An arginine on one of the target's β-strands lay at the center of this site, with acidic and aromatic antibody side chains gathered around it. The target was a HicB family antitoxin from a type II toxin-antitoxin system of Desulfovibrionaceae, possibly a single domain of it, and the binder was an antibody Fv.

Target sequence: MRITIQMTQESDLVWRASALELPEVEARGESPQRAAQKVQALALRRLAERLEGDDFVPVLEDIAFDMPYFEPVAER

Starting heavy chain (HC) and light chain (LC) variable domains: VH: EVKLVESGGGLVQPGGSLSLSCAASGFTFSYYDMTWVRQPPGKALEWLALIDNEADGPTTEYSASVKGRFTISRDNSQSILYLQMNALRAEDSATYYCTRESEGSFPLDYWGQGTTLTVSS VL: DIQMTQSPASLSVSVGETVTITCRATKNIDNRLAWYQQKQGRSPQLLVYAASNLEDGVPSRFSGSGSGTQFSLRINSLQSEDFGNYYCQHNYGFRSTFGGGTKLEIK

Computed backbone of the complex, before any changes:
């Protein structure tokens, strides 16, 4: 399963990351690195919940994140 | 079932202090950002404060009306959200709601029943 | 801070009518808007998130629309249980604000 991470800056020191393939998976942080880590953690928890539920069908063979490139900047 | 139960409201004199708590159950508390919202009698909802789910050094934000007077905190091991309120004023009289921010788009998906603070002059 | 201007402040309508409530933001908030219903004496309940997504268990006669700075909540075929107060809330960034509310009364 491939998970595409999208990233936007909402205001000074606020970054929001989302997972395109997993609706309602978003996270925000004070840096793009923190927002990315939080959205990855949320995505993995969501997948774990699907595996534990009755409505999930296939076994997952691999999981990959397509991360956006973000340069280290003074968190602007 | 998700439950949020606020407590600690009461009658306080102007300039006084009070601490609210919110007991959370039915979900993994440490996964969620948490929020306090208040509503003066017969008036609109007012967002007050947010604390994110970071275990160490969580991000906190406050409305301008309470910044410097109120402190939001959480105890993830006990699943309790707190609001410390200092330098209370008559305009702080309201019902205070504990709320959970949903995963994803961050709406407030669960609300407690509220606890009432009255600041009498 | 981003301010939310909600209108109308109150509305008196009959069962079966269609109602639209609006919110305007002072800056672009993308789709970061939620709608809440509060019945008298009760806690608010989430109706719509991300501008247009209906929360589970909310009747399909409710719908949200808009993006950027202009948003609407529409109630089709109004039912007697729909009376109460309605609030919009932006959740753009870490800080948030509510609209001033709309009191919906049944004529």
């Amino acid at each position: 399963m491939r998970i595409t991470i999208q990233m936007t800056q909402e205001s000074d020191l606020v970054w929001r990351a989302s997972a395109l393939e997993l609706p309602e998976v978003e996270a925000r942080g004070e840096s793009p690195q923190r927002a990315a880590q939080k959205v990855q953690a949320l995505a993995l928890r969501r997948l774990a919940e699907r595996l534990e539920g009755d409505d999930f069908v296939p076994v997952l063979e691999d999981i990959a994140f397509d991360m956006p490139y973000f340069e280290p900047v003074a968190e602007r | 079932e998700v439950k949020l139960v606020e407590s600690g409201g009461g009658l306080v004199q102007p300039g006084g202090s009070l601490s609210l708590s919110c007991a959370a159950s039915g979900f993994t508390f440490s996964y969620y950002d948490m929020t306090w919202v208040r509503q003066p009698p017969g008036k609109a909802l007012e967002w007050l404060a947010l604390i994110d789910n970071e275990a160490d050094g969580p991000t906190t934000e406050y409305s301008a009306s309470v910044k410097g007077r109120f402190t939001i905190s959480r105890d993830n091991s006990q699943s309790i959200l707190y609001l410390q309120m200092n330098a209370l004023r008559a305009e702080d009289s309201a019902t205070y709601y504990c709320t959970r921010e949903s995963e994803g788009s961050f709406p407030l998906d669960y609300w407690g029943q509220g606890t009432t603070l009255t600041v009498s002059s | 801070d981003i301010q939310m201007t909600q209108s109308p402040a109150s509305l008196s309508v009959s069962v079966g009518e269609t109602v639209t409530i609006t919110c305007r933001a002072t800056k672009n908030i993308d789709n970061r808007l939620a709608w809440y219903q509060q019945k008298q004496g009760r806690s608010p309940q989430l109706l719509v998130y991300a501008a247009s997504n209906l929360e589970d268990g909310v009747p399909s006669r409710f719908s949200g629309s808009g993006s950027g700075t202009q948003f609407s909540l529409r109630i089709n075929s109004l039912q007697s249980e729909d009376f109460g107060n309605y609030y919009c809330q932006h959740n753009y960034g870490f800080r948030s604000t509510f609209g001033g509310g709309t009191k919906l009364e049944i004529k």

Numbering runs sequentially along each chain, and residues marked HC or LC are the antibody's. None of these antibodies was made or assayed; all structures and binding effects were computed.

That arginine, target Arg28, initially formed salt bridges with HC Asp33 and Glu101 and lay against HC Phe106 and LC Phe94. The LC loops covered strands bearing target Glu10, Arg16 and Glu26, while the HC also reached helical target residues Arg34, Lys38, Arg45 and Arg46. Each design was built on and compared with the best so far, called the parent.

The first design changed HC Tyr31 to Phe and HC Asp33 to Glu, and was predicted to bind worse. The ring still rested on target Arg45 and added Glu49, and the longer acid still paired with target Arg28. However, HC Glu103 left target Leu42 and came near target Glu24, a like charge, so these conservative replacements may have disturbed the neighboring CDR-H3.

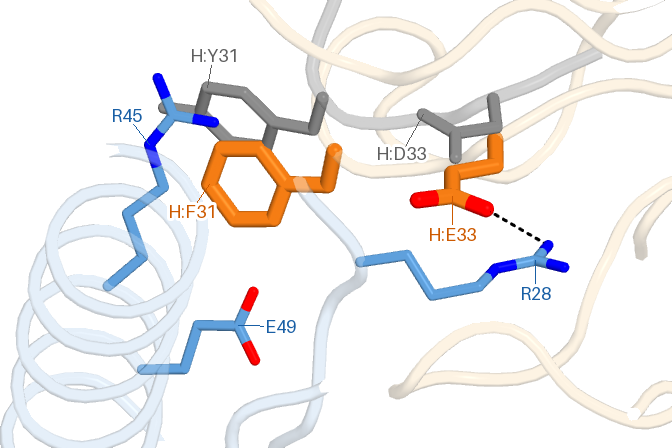
HC Tyr31 to Phe and Asp33 to Glu near target Arg28, Arg45 and Glu49, with old side chains gray, new ones orange and target residues blue. Throughout, dashed lines are the polar contacts of just the one model drawn; the text goes by what most predictions agree on, which may be fewer bonds.

Replacing HC Phe106 with Leu and LC Phe94 with Arg gave a far poorer predicted binder. The HC ring had covered target Arg16 and Glu26 through Arg28, and the LC ring target Val14, Arg28 and Gly29. The variant could not be placed reliably. Shrinking one nonpolar surface while bringing a positive charge toward target Arg28 plausibly undermined the center of the interface.

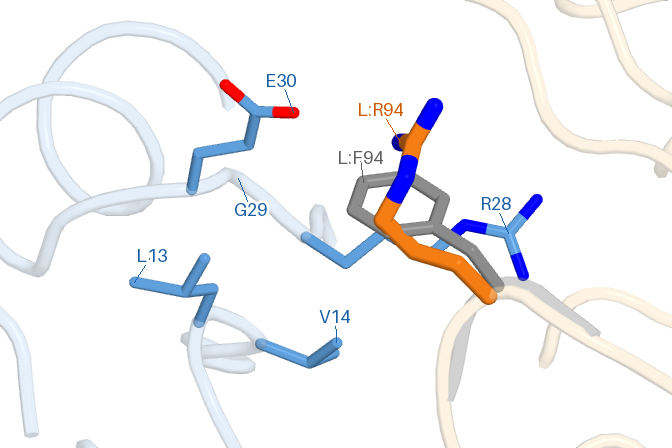
LC Phe94 to Arg, overlaid on the parent's pose, near target Val14, Arg28 and Glu30.

LC Tyr92 to Trp with LC Phe94 to Leu was predicted to boost binding. The indole lay on target Glu10, as the phenol had, and leucine kept target Val14 and Arg28 while releasing Gly29. HC Asp52 lost its salt bridge to target Lys38, and LC Gly93 its backbone hydrogen bond to target Arg28, so the contacts did not explain the gain. This design became the parent.

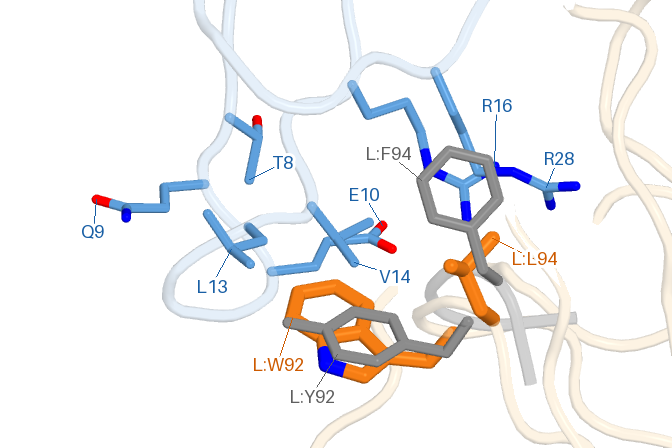
LC Tyr92 to Trp and Phe94 to Leu beside target Glu10, Val14 and Arg28.

With LC Arg32 to Gly and LC Gly93 to Lys, predicted affinity was much lower, and no dependable pose emerged. The arginine had supplied a positive partner for the target's acids and packed against target Arg16; glycine could do neither. The new lysine also added bulk and charge where the LC backbone had hydrogen-bonded to target Glu10.

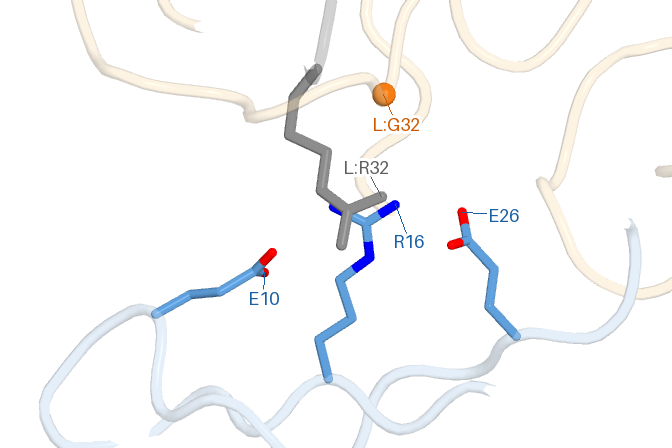
LC Arg32 to Gly near target Glu10, Arg16 and Glu26.

Changing HC Ser105 to Pro and LC Trp92 to Glu was predicted to destabilize the complex severely, leaving its arrangement uncertain. The serine's backbone had hydrogen-bonded to target Glu26, and proline, which restricts the backbone and lacks an amide hydrogen, may have prevented that. The glutamate exchanged a ring resting on target Glu10 for a charge likely to repel it.

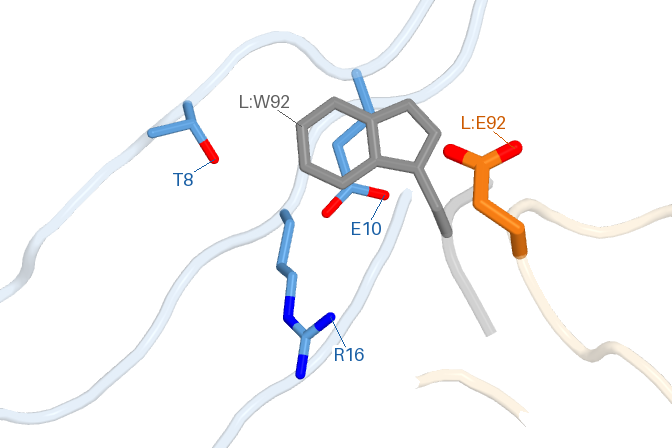
LC Trp92 to Glu near target Thr8, Glu10 and Arg16.

HC Glu54 to Asp with LC Tyr49 to Arg left predicted binding about the same, and the parent was kept. The shorter acid held target Arg34 but no longer reached Lys38, which HC Asp52 took over. The arginine found no lasting partner in place of the tyrosine's hydrogen bond and packing with target Glu24, suggesting that those contacts were dispensable.

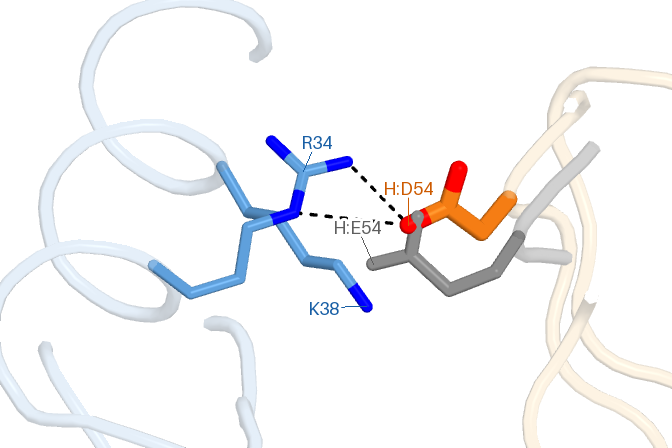
HC Glu54 to Asp beside target Arg34 and Lys38.

The design carrying HC Glu103 to Asp and LC Gly93 to Asn was predicted to bind far worse. The glutamate had stretched across target Leu42 to pair with Arg45 and Arg46, and aspartate has less reach. Asparagine could also have altered the LC backbone facing target Glu10. Without a trustworthy pose, neither explanation could be checked.

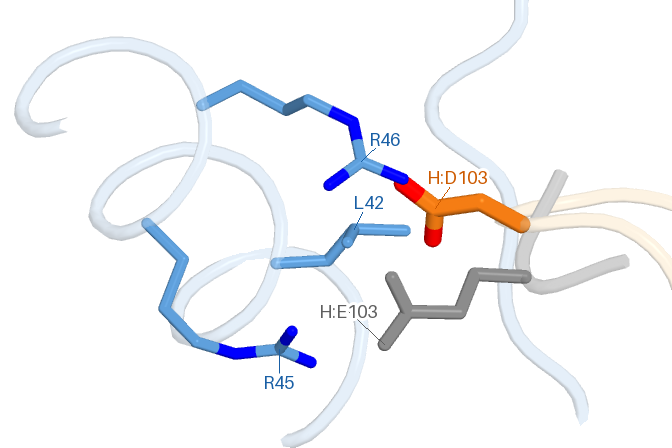
HC Glu103 to Asp, overlaid on the parent's pose, near target Leu42, Arg45 and Arg46.

HC Asn53 to Tyr and HC Gly104 to Asp together were predicted to diminish binding. Position 53 only grazed target Lys38 either way. The aspartate pressed on target Glu24 and sat near Glu26, acids that glycine had merely brushed. Salt bridges from HC Glu103 to target Arg45 and from LC Arg32 to target Glu26 disappeared, perhaps as the loops adjusted to the added side chain.

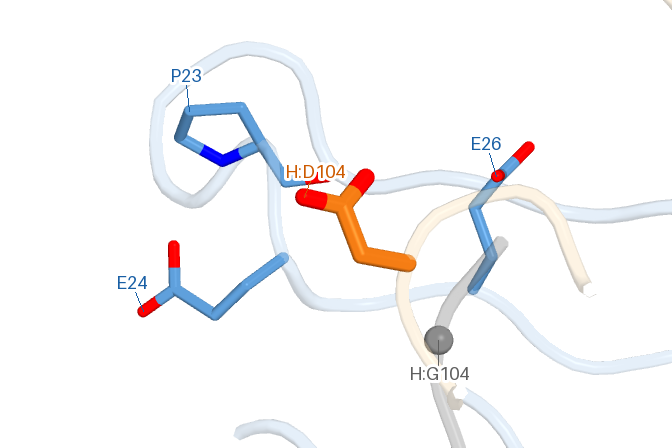
HC Gly104 to Asp beside target Pro23, Glu24 and Glu26.

Predicted affinity fell sharply with LC Asn91 to Phe and LC Leu94 to Val, and the binding geometry was unresolved. The asparagine had made a backbone hydrogen bond to target Arg16, in a polar setting that may not suit a bulky ring. Valine, shorter and branched nearer the backbone, may have covered target Val14 and Arg28 less well than leucine.

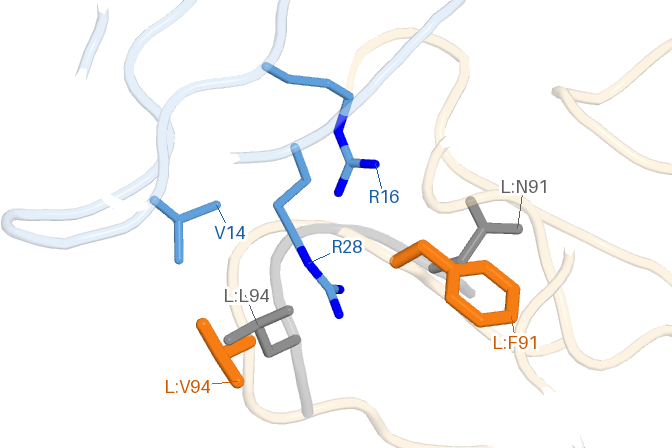
LC Asn91 to Phe and Leu94 to Val near target Val14, Arg16 and Arg28.

LC Gly93 to Leu, again with LC Leu94 to Val, made a much poorer predicted binder with no settled pose. The parent's backbone bond to target Glu10 and packing on target Val14 and Arg28 were both at stake. Valine was common to this design and the previous one, which cast suspicion on it without isolating its effect.

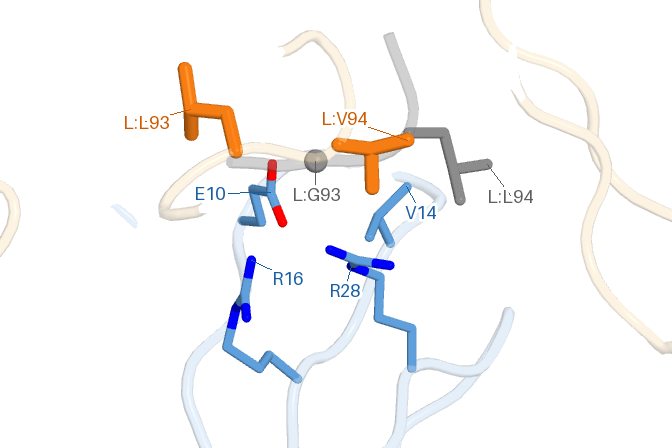
LC Gly93 to Leu and Leu94 to Val near target Glu10, Val14, Arg16 and Arg28.

HC Leu50 to Glu with HC Glu54 to Trp was predicted to stabilize the complex. Position 54 traded its salt bridges for packing along target Arg34, Gln37 and Lys38, whose long side chains offer an indole considerable nonpolar surface. HC Asp52 paired with target Lys38, and HC Thr59 hydrogen-bonded to target Arg34, so both charges still had partners. HC Glu50 only skimmed target Arg28, which lost its salt bridge to HC Asp33. Both replacements passed into the new parent.

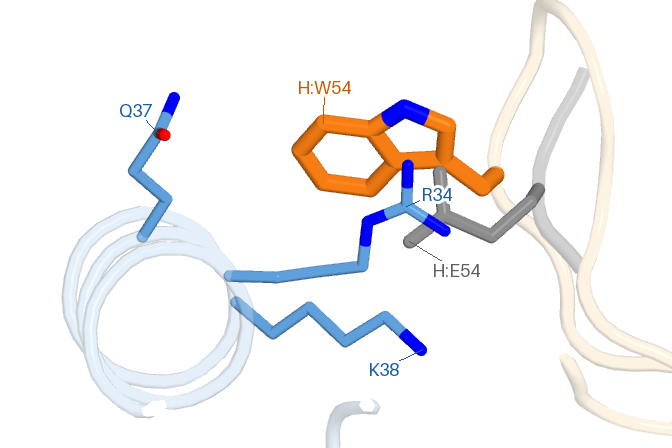
HC Glu54 to Trp beside target Arg34, Gln37 and Lys38.

Returning HC Trp54 to Glu and LC Trp92 to Tyr was predicted to diminish binding greatly. One indole had lain along the target helix and the other on target Glu10, and without them no convincing pose was found. The tryptophans evidently mattered as a pair, though their shares were unknown. The starting antibody had docked with both restored residues, so their effect probably depended on the surrounding sequence.

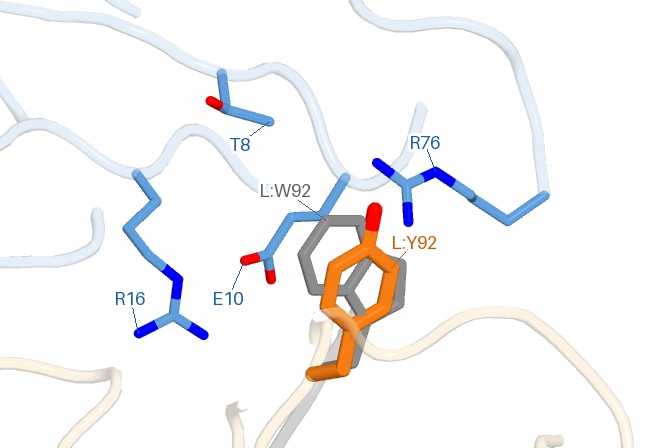
LC Trp92 to Tyr, overlaid on the parent's pose, near target Thr8, Glu10 and Arg16.

For HC Glu103 to Tyr with LC Asn91 to Asp, predicted affinity was lower. Tyrosine packed on target Val25, Leu42 and Arg46 and hydrogen-bonded to the Arg46 backbone, but gave up the salt bridges to Arg45 and Arg46. Aspartate exchanged a hydrogen bond to target Arg28 for a salt bridge with Arg16, while approaching the like charge of target Glu26. The new contacts apparently did not repay these electrostatic costs.

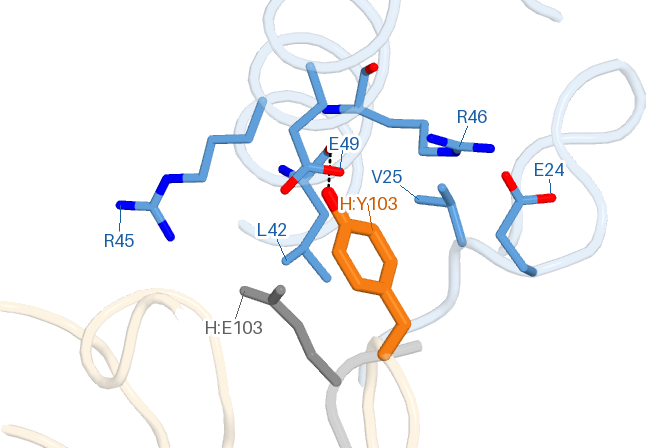
HC Glu103 to Tyr near target Val25, Leu42, Arg45 and Arg46.

LC Arg32 to Lys and LC Tyr49 to Gly yielded a better predicted binder. Lysine preserved the salt bridge to target Glu26 and the packing on Arg16, despite their shared charge. Glycine gave up only a marginal touch on target Glu24. LC Asn91 gained a hydrogen bond to target Arg16 and LC Trp92 reached target Thr8, suggesting that smaller side chains let the LC settle closer. This design took over as parent.

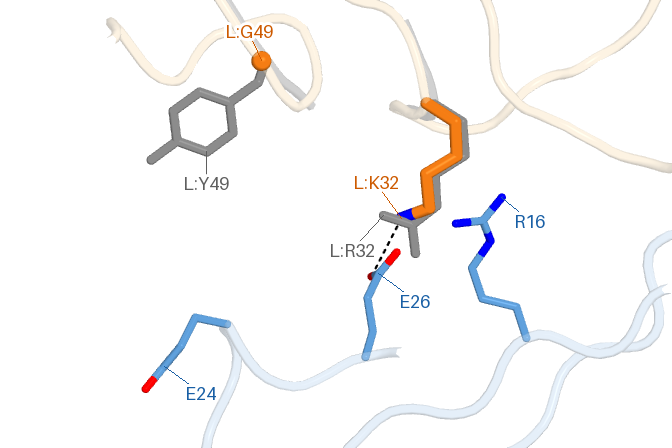
LC Arg32 to Lys and Tyr49 to Gly near target Arg16, Glu24 and Glu26.

Changing HC Glu101 to Asp and HC Glu103 to Val was predicted to destabilize the complex. Aspartate, a methylene shorter, lost the salt bridge to target Arg28. Valine made only glancing contacts, including target Leu42, and could not pair with Arg45 or Arg46. Both length and charge seemed useful in this loop.

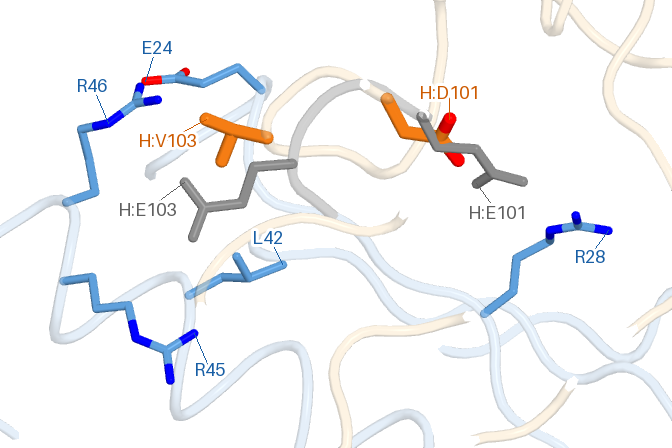
HC Glu101 to Asp and Glu103 to Val near target Arg28, Leu42, Arg45 and Arg46.

HC Gly57 to Val with LC Gly93 to Gln was predicted to bind worse. Position 57 went from brushing target Arg34 to forming a backbone hydrogen bond with it. Glutamine kept the backbone bond to target Glu10, added one to Arg28 and packed on Glu10 and Ser11, although LC Trp92 left target Thr8. A side chain could therefore fit at LC 93. The contacts hardly explained the decline, but replacing glycines may have strained the loops.

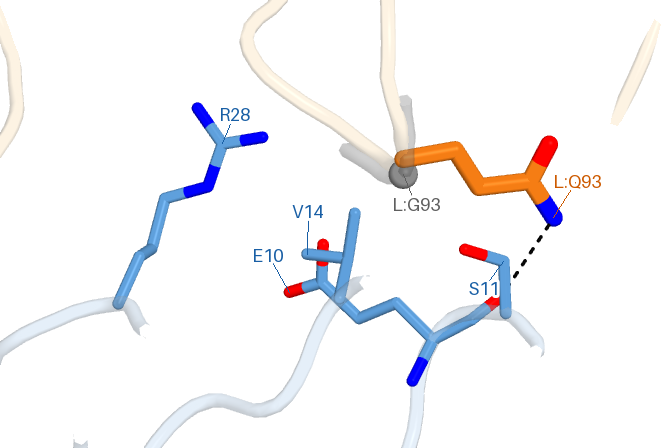
LC Gly93 to Gln beside target Glu10, Ser11, Val14 and Arg28.

Predicted affinity was far lower with HC Asn53 to Ser and HC Gly104 to Lys. Position 53 stayed at the fringe of target Lys38. Lysine lay against target Glu24 without forming a salt bridge, and the glycine's main-chain hydrogen bond to target Ala27 vanished. Since aspartate had also accompanied a decline here, close backbone approach probably mattered more than charge.

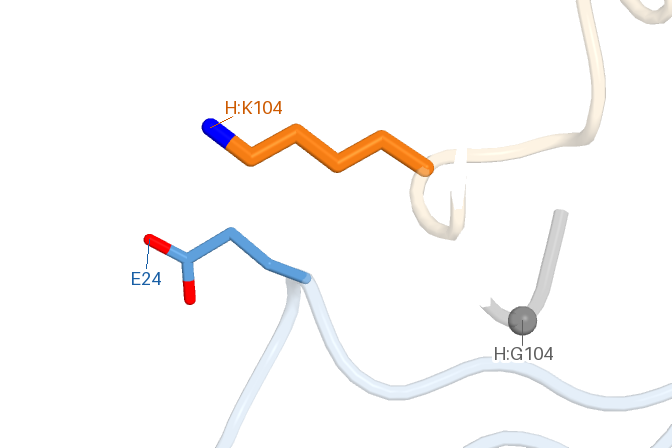
HC Gly104 to Lys near target Glu24, with the parent overlaid on the new pose.

HC Glu103 to Asp with HC Gly104 to Arg produced a poorer predicted binder. Aspartate retained target Leu42 and Arg46 but lost Arg45. Arginine forfeited the backbone bond to target Ala27, rested on Glu24 and came near the positive Arg46. Because aspartate at HC 103 allowed a pose here, it did not by itself account for the earlier loss of one.

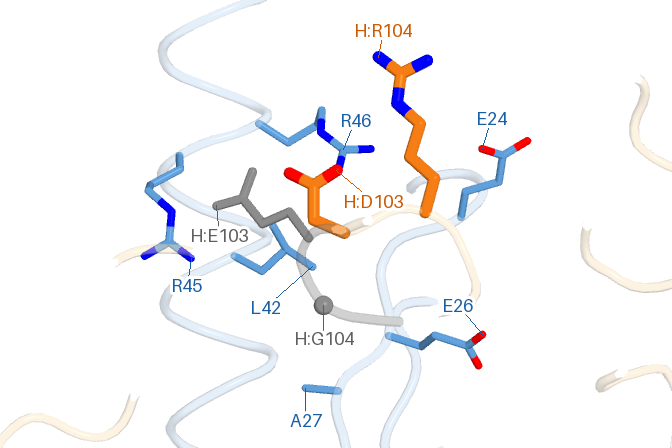
HC Glu103 to Asp and Gly104 to Arg near target Glu24, Ala27, Arg45 and Arg46.

The best design overall was thus the last parent, carrying HC Glu50 and Trp54 with LC Lys32, Gly49, Trp92 and Leu94. It was predicted to bind far better than the starting antibody, with moderate confidence in its modelled interface.

Final sequences: VH: EVKLVESGGGLVQPGGSLSLSCAASGFTFSYYDMTWVRQPPGKALEWLAEIDNWADGPTTEYSASVKGRFTISRDNSQSILYLQMNALRAEDSATYYCTRESEGSFPLDYWGQGTTLTVSS VL: DIQMTQSPASLSVSVGETVTITCRATKNIDNKLAWYQQKQGRSPQLLVGAASNLEDGVPSRFSGSGSGTQFSLRINSLQSEDFGNYYCQHNWGLRSTFGGGTKLEIK

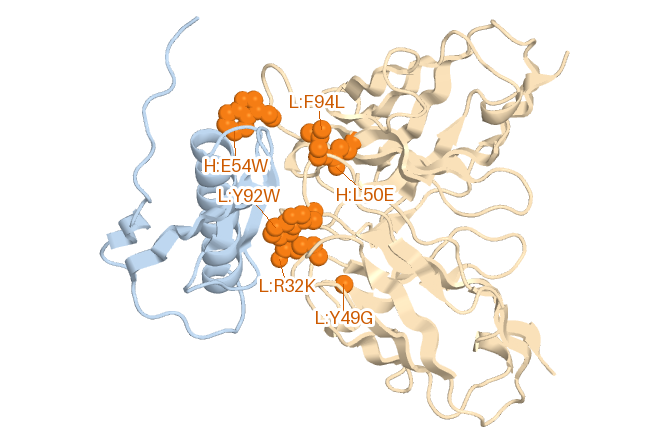
The final complex, with the target pale blue, the antibody pale orange and side chains that differ from the start as orange spheres.

The predictions favored acids directed at the target's basic residues: HC Glu50 and Glu101 at Arg28, HC Asp52 at Lys38, and the long HC Glu103 across Leu42 to Arg45 and Arg46. They favored tryptophans at HC 54, along the target helix, and LC 92, over target Thr8 and Glu10. LC 32 suited a positive side chain facing target Glu26, LC 91 a neutral amide between target Arg16 and Arg28, and LC 94 a leucine, while LC 49 needed no contact. Glycine was preferred at HC 104 and LC 93, whose backbones bonded to target Ala27 and Glu10.

Although replacements always came in pairs, the predictions argued against filling those glycine positions, shortening or neutralizing the CDR-H3 glutamates, placing valine or arginine at LC 94, removing HC Phe106, and bringing acids close to target Glu10, Glu24 or Glu26.